Target, a bacterial fluoroacetyl-CoA-specific thioesterase-like domain-containing protein: MKTESLMPGLTRTQTYETGERMRATQLQSDVFSTPAMIGLMEGTCVRLTEPFLDENEQTVGIHVDVYHTAATKIGQSVTITAELLEVKGNKIRYAVTAKNDSGTQIGHGTHWRAVINTKKFSKE

Starting design, a minibinder of 67 residues: FSEAHIRLELEYDDNVDLDEGASFRFDDNSVTLSLGDASKIASFTAPSGTVTLTKDDETVVLRWRYN

Computed backbone of the complex, before any changes:
């Protein structure tokens, strides 16, 4: 990984449309699910730091500590912001927030990812 | 709408490289938990609950709660 480029304060903001695959299936409502929110947070963290990884590297999720604090109806959009907080060895810590179309913050917390080498035949 | 708090911290054996350690990936309403070469896909089917994957002495637990 290009350590000189992975500086605290790097951010990425990305908006996602919510759809039927993200509906809370254990609830009989059109509510955007907590695991789907975490997945979008992960994806935003991946995209934030991917440009600074070597060609044979990727990140994997190893920690999440987040709160989902407000409902969002499926069909609305969610905007995720990821911020790089620190790099500790091969581990990266992020702050994550989520907002819905109403501008309500619907989630926040921290996330850690580990940088690993791929084991594919074409990893070179 | 009740607040949901999800905390997942993976711990793994010092003998296991990060490639073989514990990790997760959330996708839509499911999570894939990985521990070495073992994996488990879980779906959230109740307003609250847990998902556990155990291999050897290591355990990964995810807890959730909704309205």
């Amino acid at each position: 990984m290009k350590t000189e480029s992975l500086m605290p304060g790097l951010t990425r903001t990305q908006t996602y449309e919510t759809g039927e695959r993200m509906r809370a299936t254990q609830l009989q409502s059109d509510v955007f699910s907590t695991p789907a929110m975490i997945g979008l947070m992960e994806g935003t963290c991946v995209r934030l730091t991917e440009p600074f990884l070597d060609e044979n590297e990727q990140t994997v999720g190893i920690h999440v500590d987040v709160y989902h604090t407000a409902a969002t109806k499926i069909g609305q959009s969610v905007t995720i912001t990821a911020e790089l907080l620190e790099v500790k060895g091969n581990k990266i810590r992020y702050a994550v927030t989520a907002k819905n179309d109403s501008g309500t913050q619907i989630g926040h917390g921290t996330h850690w990812r580990a940088v690993i080498n791929t084991k594919k035949f074409s990893k070179e | 709408f009740s607040e949901a708090h999800i905390r997942l911290e993976l711990e793994y054996d010092d003998n296991v490289d990060l490639d073989e350690g514990a990790s997760f990936r959330f996708d839509d309403n499911s999570v894939t938990l990985s521990l070495g070469d073992a994996s488990k896909i879980a779906s959230f089917t109740a307003p609250s609950g847990t998902v556990t994957l155990t291999k050897d002495d290591e355990t990964v637990v995810l807890r959730w709660r909704y309205n």

The site centered on a target strand running from V60 to H68, with the helical residues T34, P35, I38 and E42 nearby. The binder's first strand paired with the target strand through backbone hydrogen bonds, while its second strand and the following loop reached the helical surface and target R21. All structures and binding effects described here were predicted by computation, and none was measured in the laboratory. Each round ranked one variant against the running best, which was initially the starting design.

## Round 1: F26Q

The F26Q variant was predicted to be a far weaker binder than the running best. F26, on the binder's second strand, had rested against target P35 and I38 and made a backbone hydrogen bond to E42. The variant could not be placed reliably on the target, so its contacts were unknown. A polar amide was probably a poor substitute for an aromatic ring on this nonpolar patch, and F26 was retained.

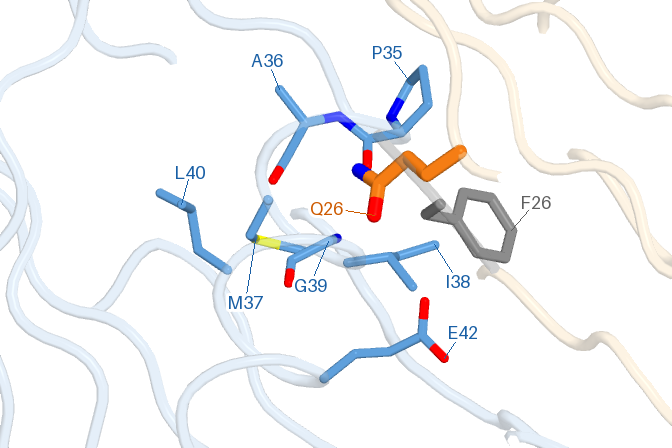
F26Q is laid onto the earlier pose near target P35, I38 and E42, with the old side chain in gray, the new one in orange and target residues in blue. These views use one predicted model apiece and draw its polar contacts as dashes; the discussion ignores those that don't recur across predictions.

## Round 2: T45H

T45H was evaluated for its effect on binding, and the prediction was neutral. The threonine in this binder loop only grazed target Q26, and the larger histidine did the same. The position appeared too peripheral for the ring to add anything, and T45 stayed.

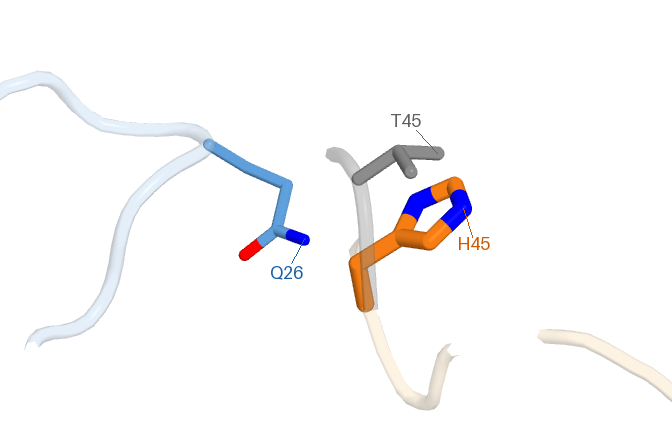
Binder mutation T45H is shown beside target Q26.

## Round 3: L8F

The binder bearing L8F performed like the running best in the predictions. L8, on the binder's first strand, shared a backbone hydrogen bond with target V64. Phenylalanine preserved that bond and added packing against target I38 and V64. There seemed to be room for a larger nonpolar group, but it brought no computed advantage and was not adopted.

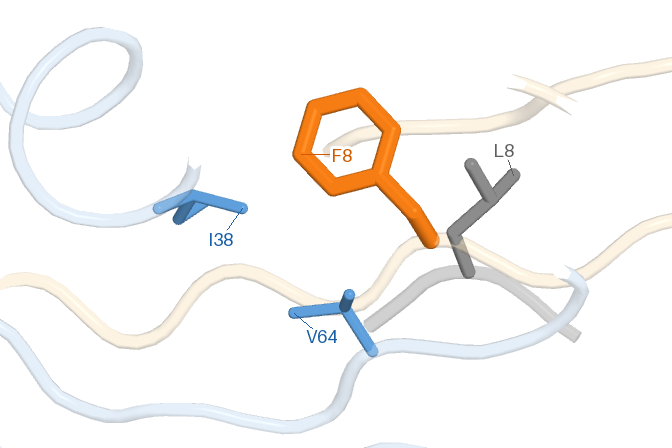
Binder mutation L8F is shown with target I38 and V64.

## Round 4: E3Q

E3Q kept the binder's predicted affinity about the same. Both glutamate and glutamine lay against target Y67 and T69 from the binder's N-terminal loop. Because the two are similar in shape, the result suggested that the negative charge mattered little here. E3 remained.

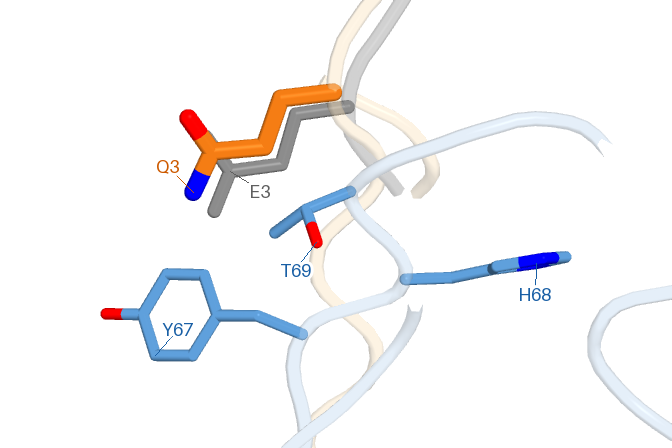
Binder mutation E3Q is shown with target Y67, H68 and T69.

## Round 5: E3D, L8D and Y66F

In this binder, E3D, L8D and Y66F together sharply reduced predicted binding. Binder E3 had contacted target Y67 and T69, L8 had paired with target V64, and Y66, on the sixth strand, had leaned on target T34. No dependable binding arrangement emerged for the variant, which was set aside. A charge at position 8, near nonpolar target residues, was a plausible cause, but it could not be separated from the shortening of residue 3 or the loss of the Y66 hydroxyl.

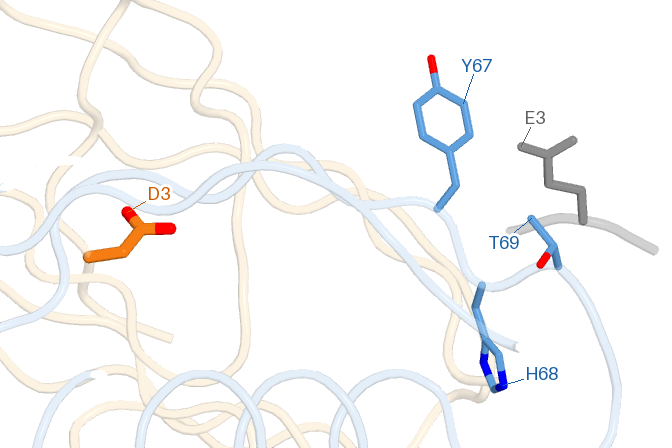
Binder mutation E3D is laid onto the earlier pose beside target Y67, H68 and T69.

## Round 6: T45S

T45S, when placed in the running best, left modelled binding about where it was. Serine lacks threonine's methyl group but made the same glancing contact with target Q26. Neither a larger nor a smaller residue had made a difference in this binder loop, and T45 was kept.

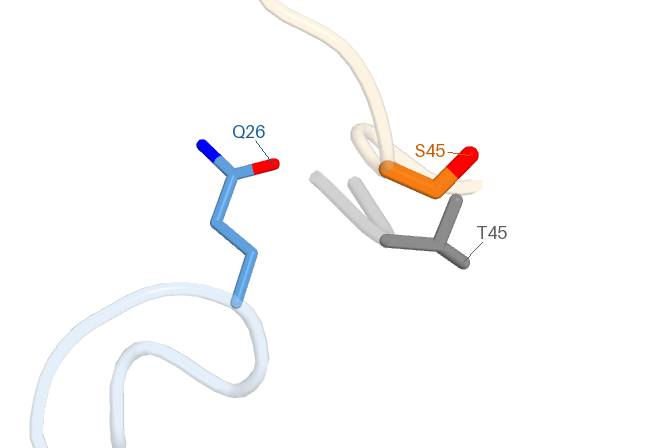
Binder mutation T45S is shown beside target Q26.

## Round 7: E20D

The E20D variant was predicted to be a stronger binder than the running best. E20, in the loop before the binder's second strand, had no persistent contact with the target, whereas D20 brushed target F121. Elsewhere, binder N29 gained packing against target T25. Shortening the side chain while keeping its charge may have helped the loop settle, although these small contact changes did not clearly explain the gain. E20D was carried forward.

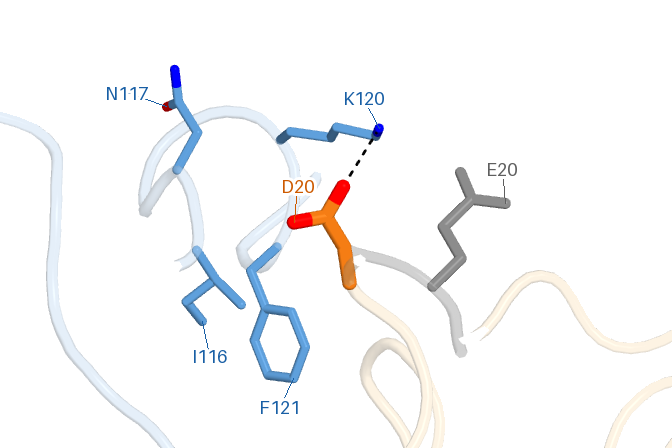
E20D is shown near target I116, N117, K120 and F121, with the old binder laid onto the new pose.

## Round 8: D28G

D28G was evaluated next, and its computed effect on binding was unfavorable. D28, in the loop after the binder's second strand, had lain against target R21 and formed a salt bridge with it. Glycine kept only the backbone hydrogen bond with target A36, and binder N29 lost its packing against T25. The neighboring binder residue D27 took up a salt bridge with R21, apparently without making up the loss in this setting. The running best was unchanged.

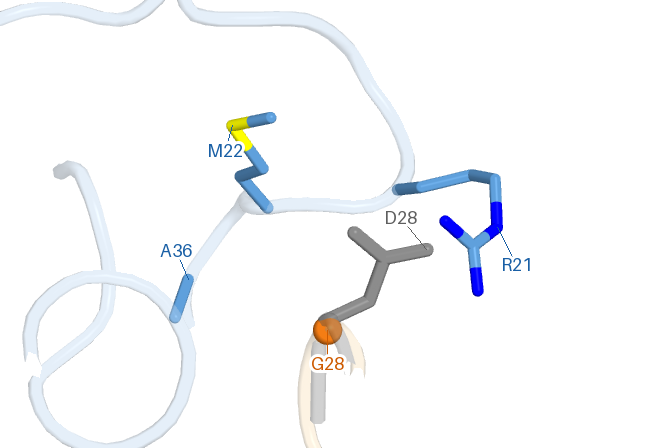
Binder mutation D28G is shown with target R21, M22 and A36.

## Round 9: E9N, L10P and A46I

The binder bearing E9N, L10P and A46I was predicted to underperform the running best by a wide margin. On the binder's first strand, E9 had rested on target H63 and L10 had lightly touched I62, while loop residue A46 had made a backbone hydrogen bond to target Q26. The variant's position on the target was uncertain. Proline lacks a backbone amide hydrogen and may have disrupted the pairing strand, but its effect was not isolated. All three mutations were dropped.

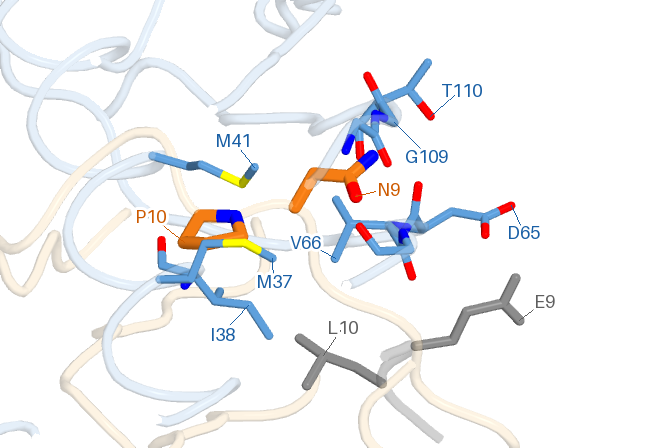
Binder mutations E9N and L10P are laid onto the earlier pose, with target residues including I38, M41, D65, V66 and Y67.

## Round 10: L8E

L8E greatly lowered the binder's predicted affinity. In the running best, L8 both packed against target V64 and bonded to its backbone. Glutamate held no lasting contact, the binder shifted, and binder N29 lost its contacts with target T25 and S33. A carboxylate is costly to remove from water, which probably made it unsuitable beside this nonpolar surface. The result was consistent with the suspicion about L8D in round 5, and the mutation was discarded.

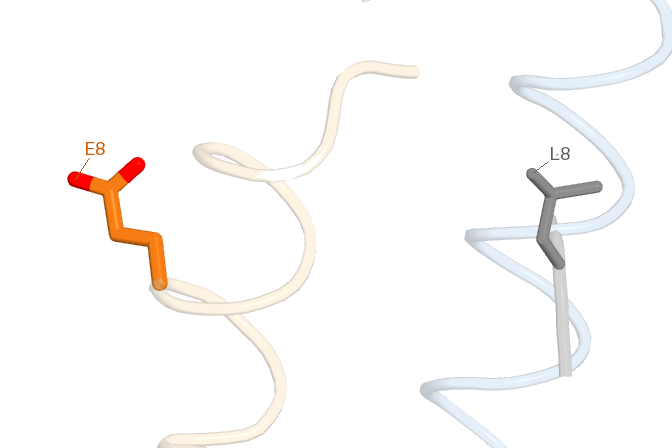
L8E is shown with the old binder laid onto the new pose and no target residue close enough to draw.

## Round 11: L8I

In this binder, L8I boosted predicted binding. Isoleucine preserved the backbone bond and packing with target V64 and also reached target I38. Phenylalanine had reached I38 without benefit, so that contact alone was an insufficient explanation. The β-branched shape of isoleucine, which generally suits strands, may have contributed. L8I joined E20D in the running best.

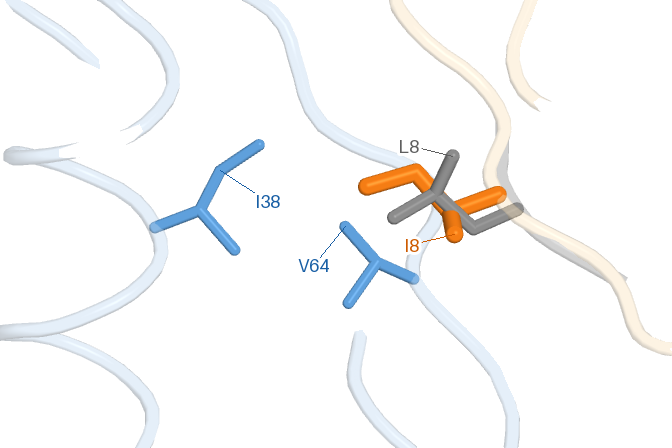
Binder mutation L8I is shown with target I38 and V64.

## Round 12: H5T

H5T, when placed in the running best, caused a large unfavorable shift in computed binding. H5, on the binder's first strand, had hydrogen-bonded to target D65 and lain against Y67. Threonine still touched Y67 but seemed too short to reach D65. Binder N29 also lost hydrogen bonds to the target backbone at R21 and R23, and new contacts made by binder F24 and N29 evidently did not compensate. H5 was retained.

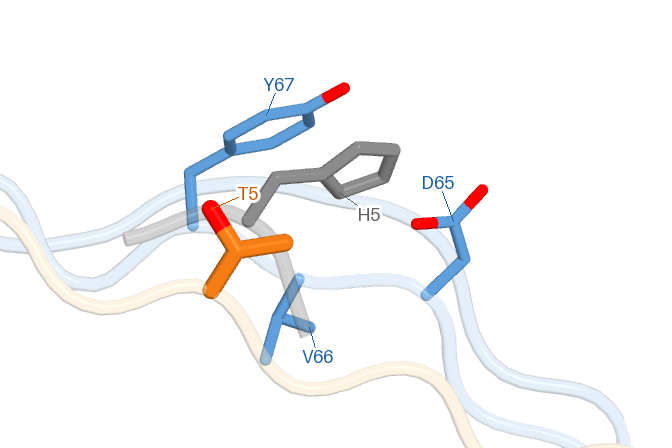
Binder mutation H5T is shown with target D65, V66 and Y67.

## Round 13: F1M

The F1M variant was expected to be a much weaker binder than the running best. The binder's N-terminal phenylalanine had nestled among target V31, H68, T69, A70 and A71. Methionine kept T69 through A71 but lost V31 and H68, suggesting that a flexible nonpolar chain could not fill the space as a broad ring did. Binder L10 and Y12 gained contacts around target I62, apparently to little avail, and F1 stayed.

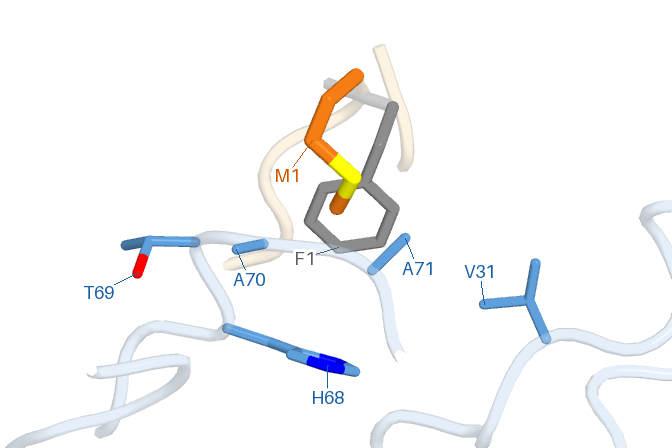
Binder mutation F1M is shown among target V31, H68, T69, A70 and A71.

## Round 14: A4I, H5Y and F44M

A4I, H5Y and F44M were evaluated together, and the prediction for binding was unfavorable. On the binder's first strand, I4 kept the backbone bond with target H68, while Y5 kept the D65 hydrogen bond and Y67 contact and added packing against D65. Binder loop residue M44 met target P35, as F44 had. Since the contacts were preserved and others appeared elsewhere, they did not explain the decline. No single mutation could be blamed, and none was kept.

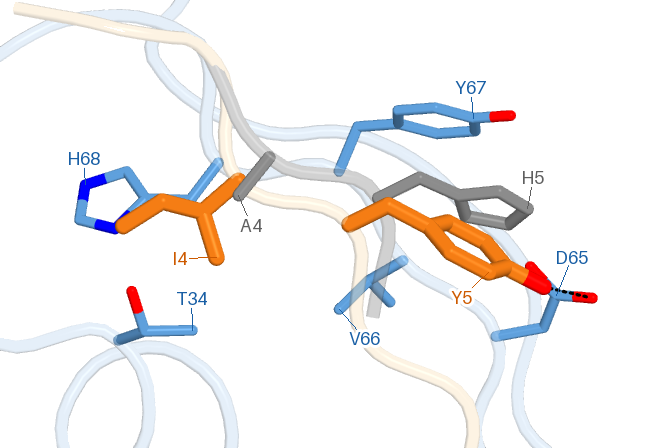
Binder mutations H5Y and A4I are shown with target T34 and D65 through H68.

## Round 15: I6L, I8L and D28G

The binder bearing I6L, I8L and D28G outperformed the running best in the predictions. On the first strand, residue 6 moved its packing from target T34 and V66 to I38, while residue 8 gave up packing against I38 and V64. Both kept their backbone hydrogen bonds. G28 lost the salt bridge to target R21, which paired with binder D27 in this design. Binder L10 gained a backbone bond with target I62 and D19 engaged target N117, although binder R7 lost its salt bridge with D65.

Taken singly, D28G had been unfavorable and leucine had ranked below isoleucine at position 8. This hinted at a contribution from I6L or an interplay among the mutations, but I6L was never tested alone. All three were carried forward with E20D.

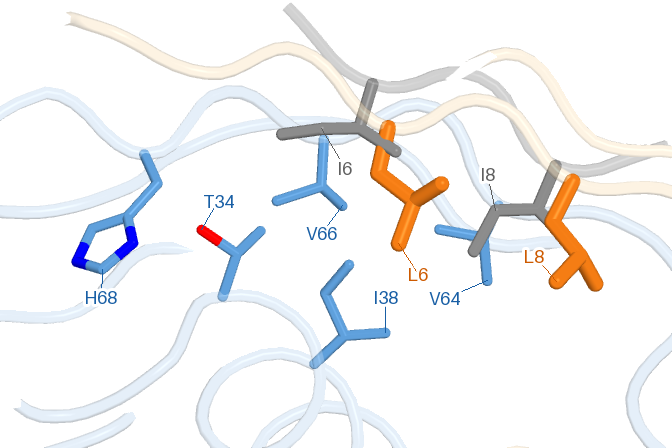
Binder mutations I6L and I8L are shown with target T34, I38, V64, V66 and H68.

## Round 16: F1M, L6I and G28D

F1M, L6I and G28D together lowered predicted affinity steeply. Binder M1 merely skimmed target T69 and A70, in place of the ring's extensive packing. I6 touched target T34 as well as I38, and D28 recovered the salt bridge with target R21 as D27 lost it. The decline resembled that of F1M alone, although the two reversions may also have contributed. The variant was not adopted.

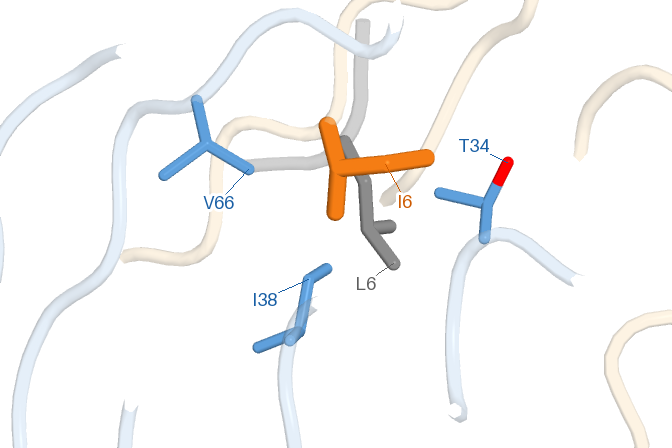
Binder mutation L6I is shown with target T34, I38 and V66.

## Round 17: L6Y

In this binder, L6Y severely reduced modelled binding. L6 had packed against target I38 and bonded to the backbone of V66, whereas tyrosine kept only a faint contact with V66. Further along the strand, binder E9 lost its packing against target H63 and L10 its backbone bond with I62. The bulky, polar-tipped ring probably fitted poorly and loosened the strand pairing. L6 was retained.

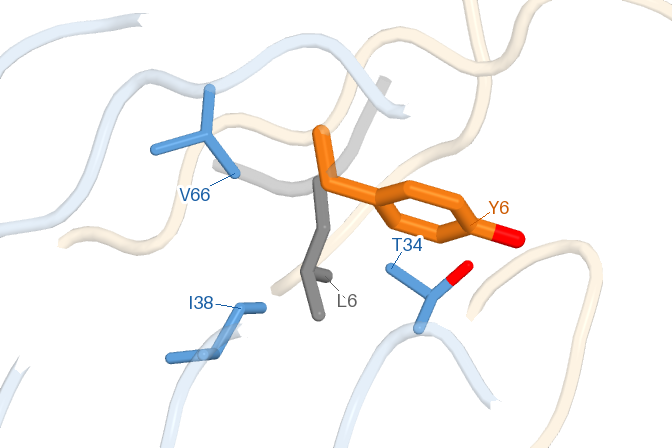
Binder mutation L6Y is shown with target T34, I38 and V66.

## Round 18: S2R

S2R, when placed in the running best, left predicted binding essentially where it was. Neither serine nor arginine made sustained contact with the target from this position in the binder's N-terminal loop. The side chain probably faced solvent, where added length and charge were easily accommodated, and S2 remained.

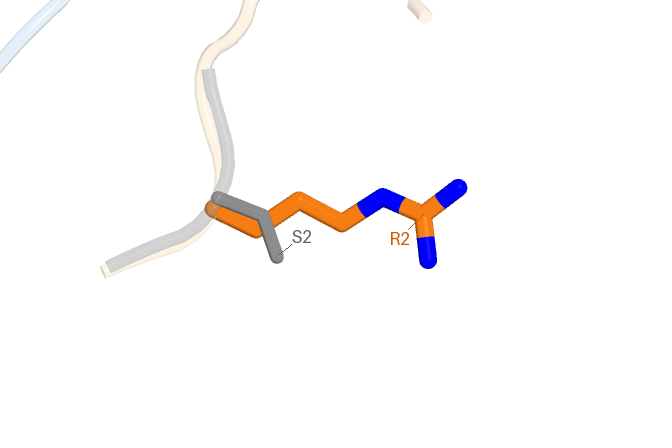
Binder mutation S2R is shown with no target residue near enough to draw.

## The resulting design and the target's preferences

The best design overall came from round 15: FSEAHLRLELEYDDNVDLDDGASFRFDGNSVTLSLGDASKIASFTAPSGTVTLTKDDETVVLRWRYN

It differed from the start by I6L, E20D and D28G, position 8 having returned to leucine. It ranked far above the starting design in predicted binding, and its interface was modelled with confidence.

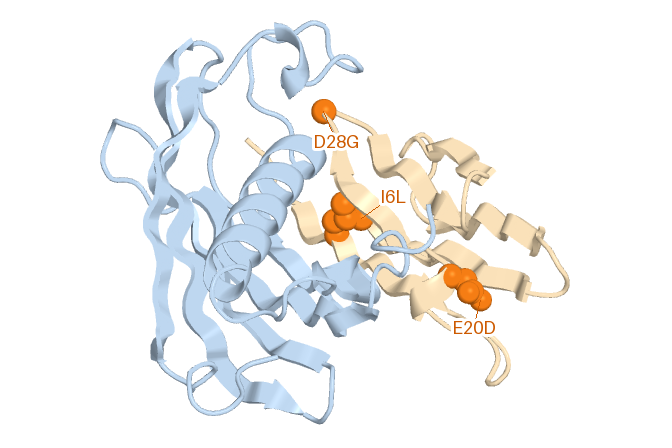
The whole final complex is shown with the target in pale blue, the binder in pale orange and the side chains that differ from the start as orange spheres.

The predictions favored a binder whose first strand paired closely with the target, with backbone bonds from binder positions 4, 6, 8 and 10 to target H68, V66, V64 and I62. They favored phenylalanine at binder position 1, against target V31 and H68 through A71, and at position 26, against target P35 and I38. Histidine suited position 5, where it reached target D65. Positions 6 and 8 were best served by medium-sized aliphatic side chains, with leucine at both in the best combination. Binder F24, N29, F44 and Y66 also contributed contacts, but were never varied alone.

In the binder's loops, the predictions preferred aspartate to glutamate at position 20, favored glycine at 28 only alongside other mutations, and were indifferent to the single changes at 2, 3 and 45. They argued against a negative charge at 8, tyrosine at 6, threonine at 5, methionine at 1 and glutamine at 26, and, less directly, against proline within the pairing strand.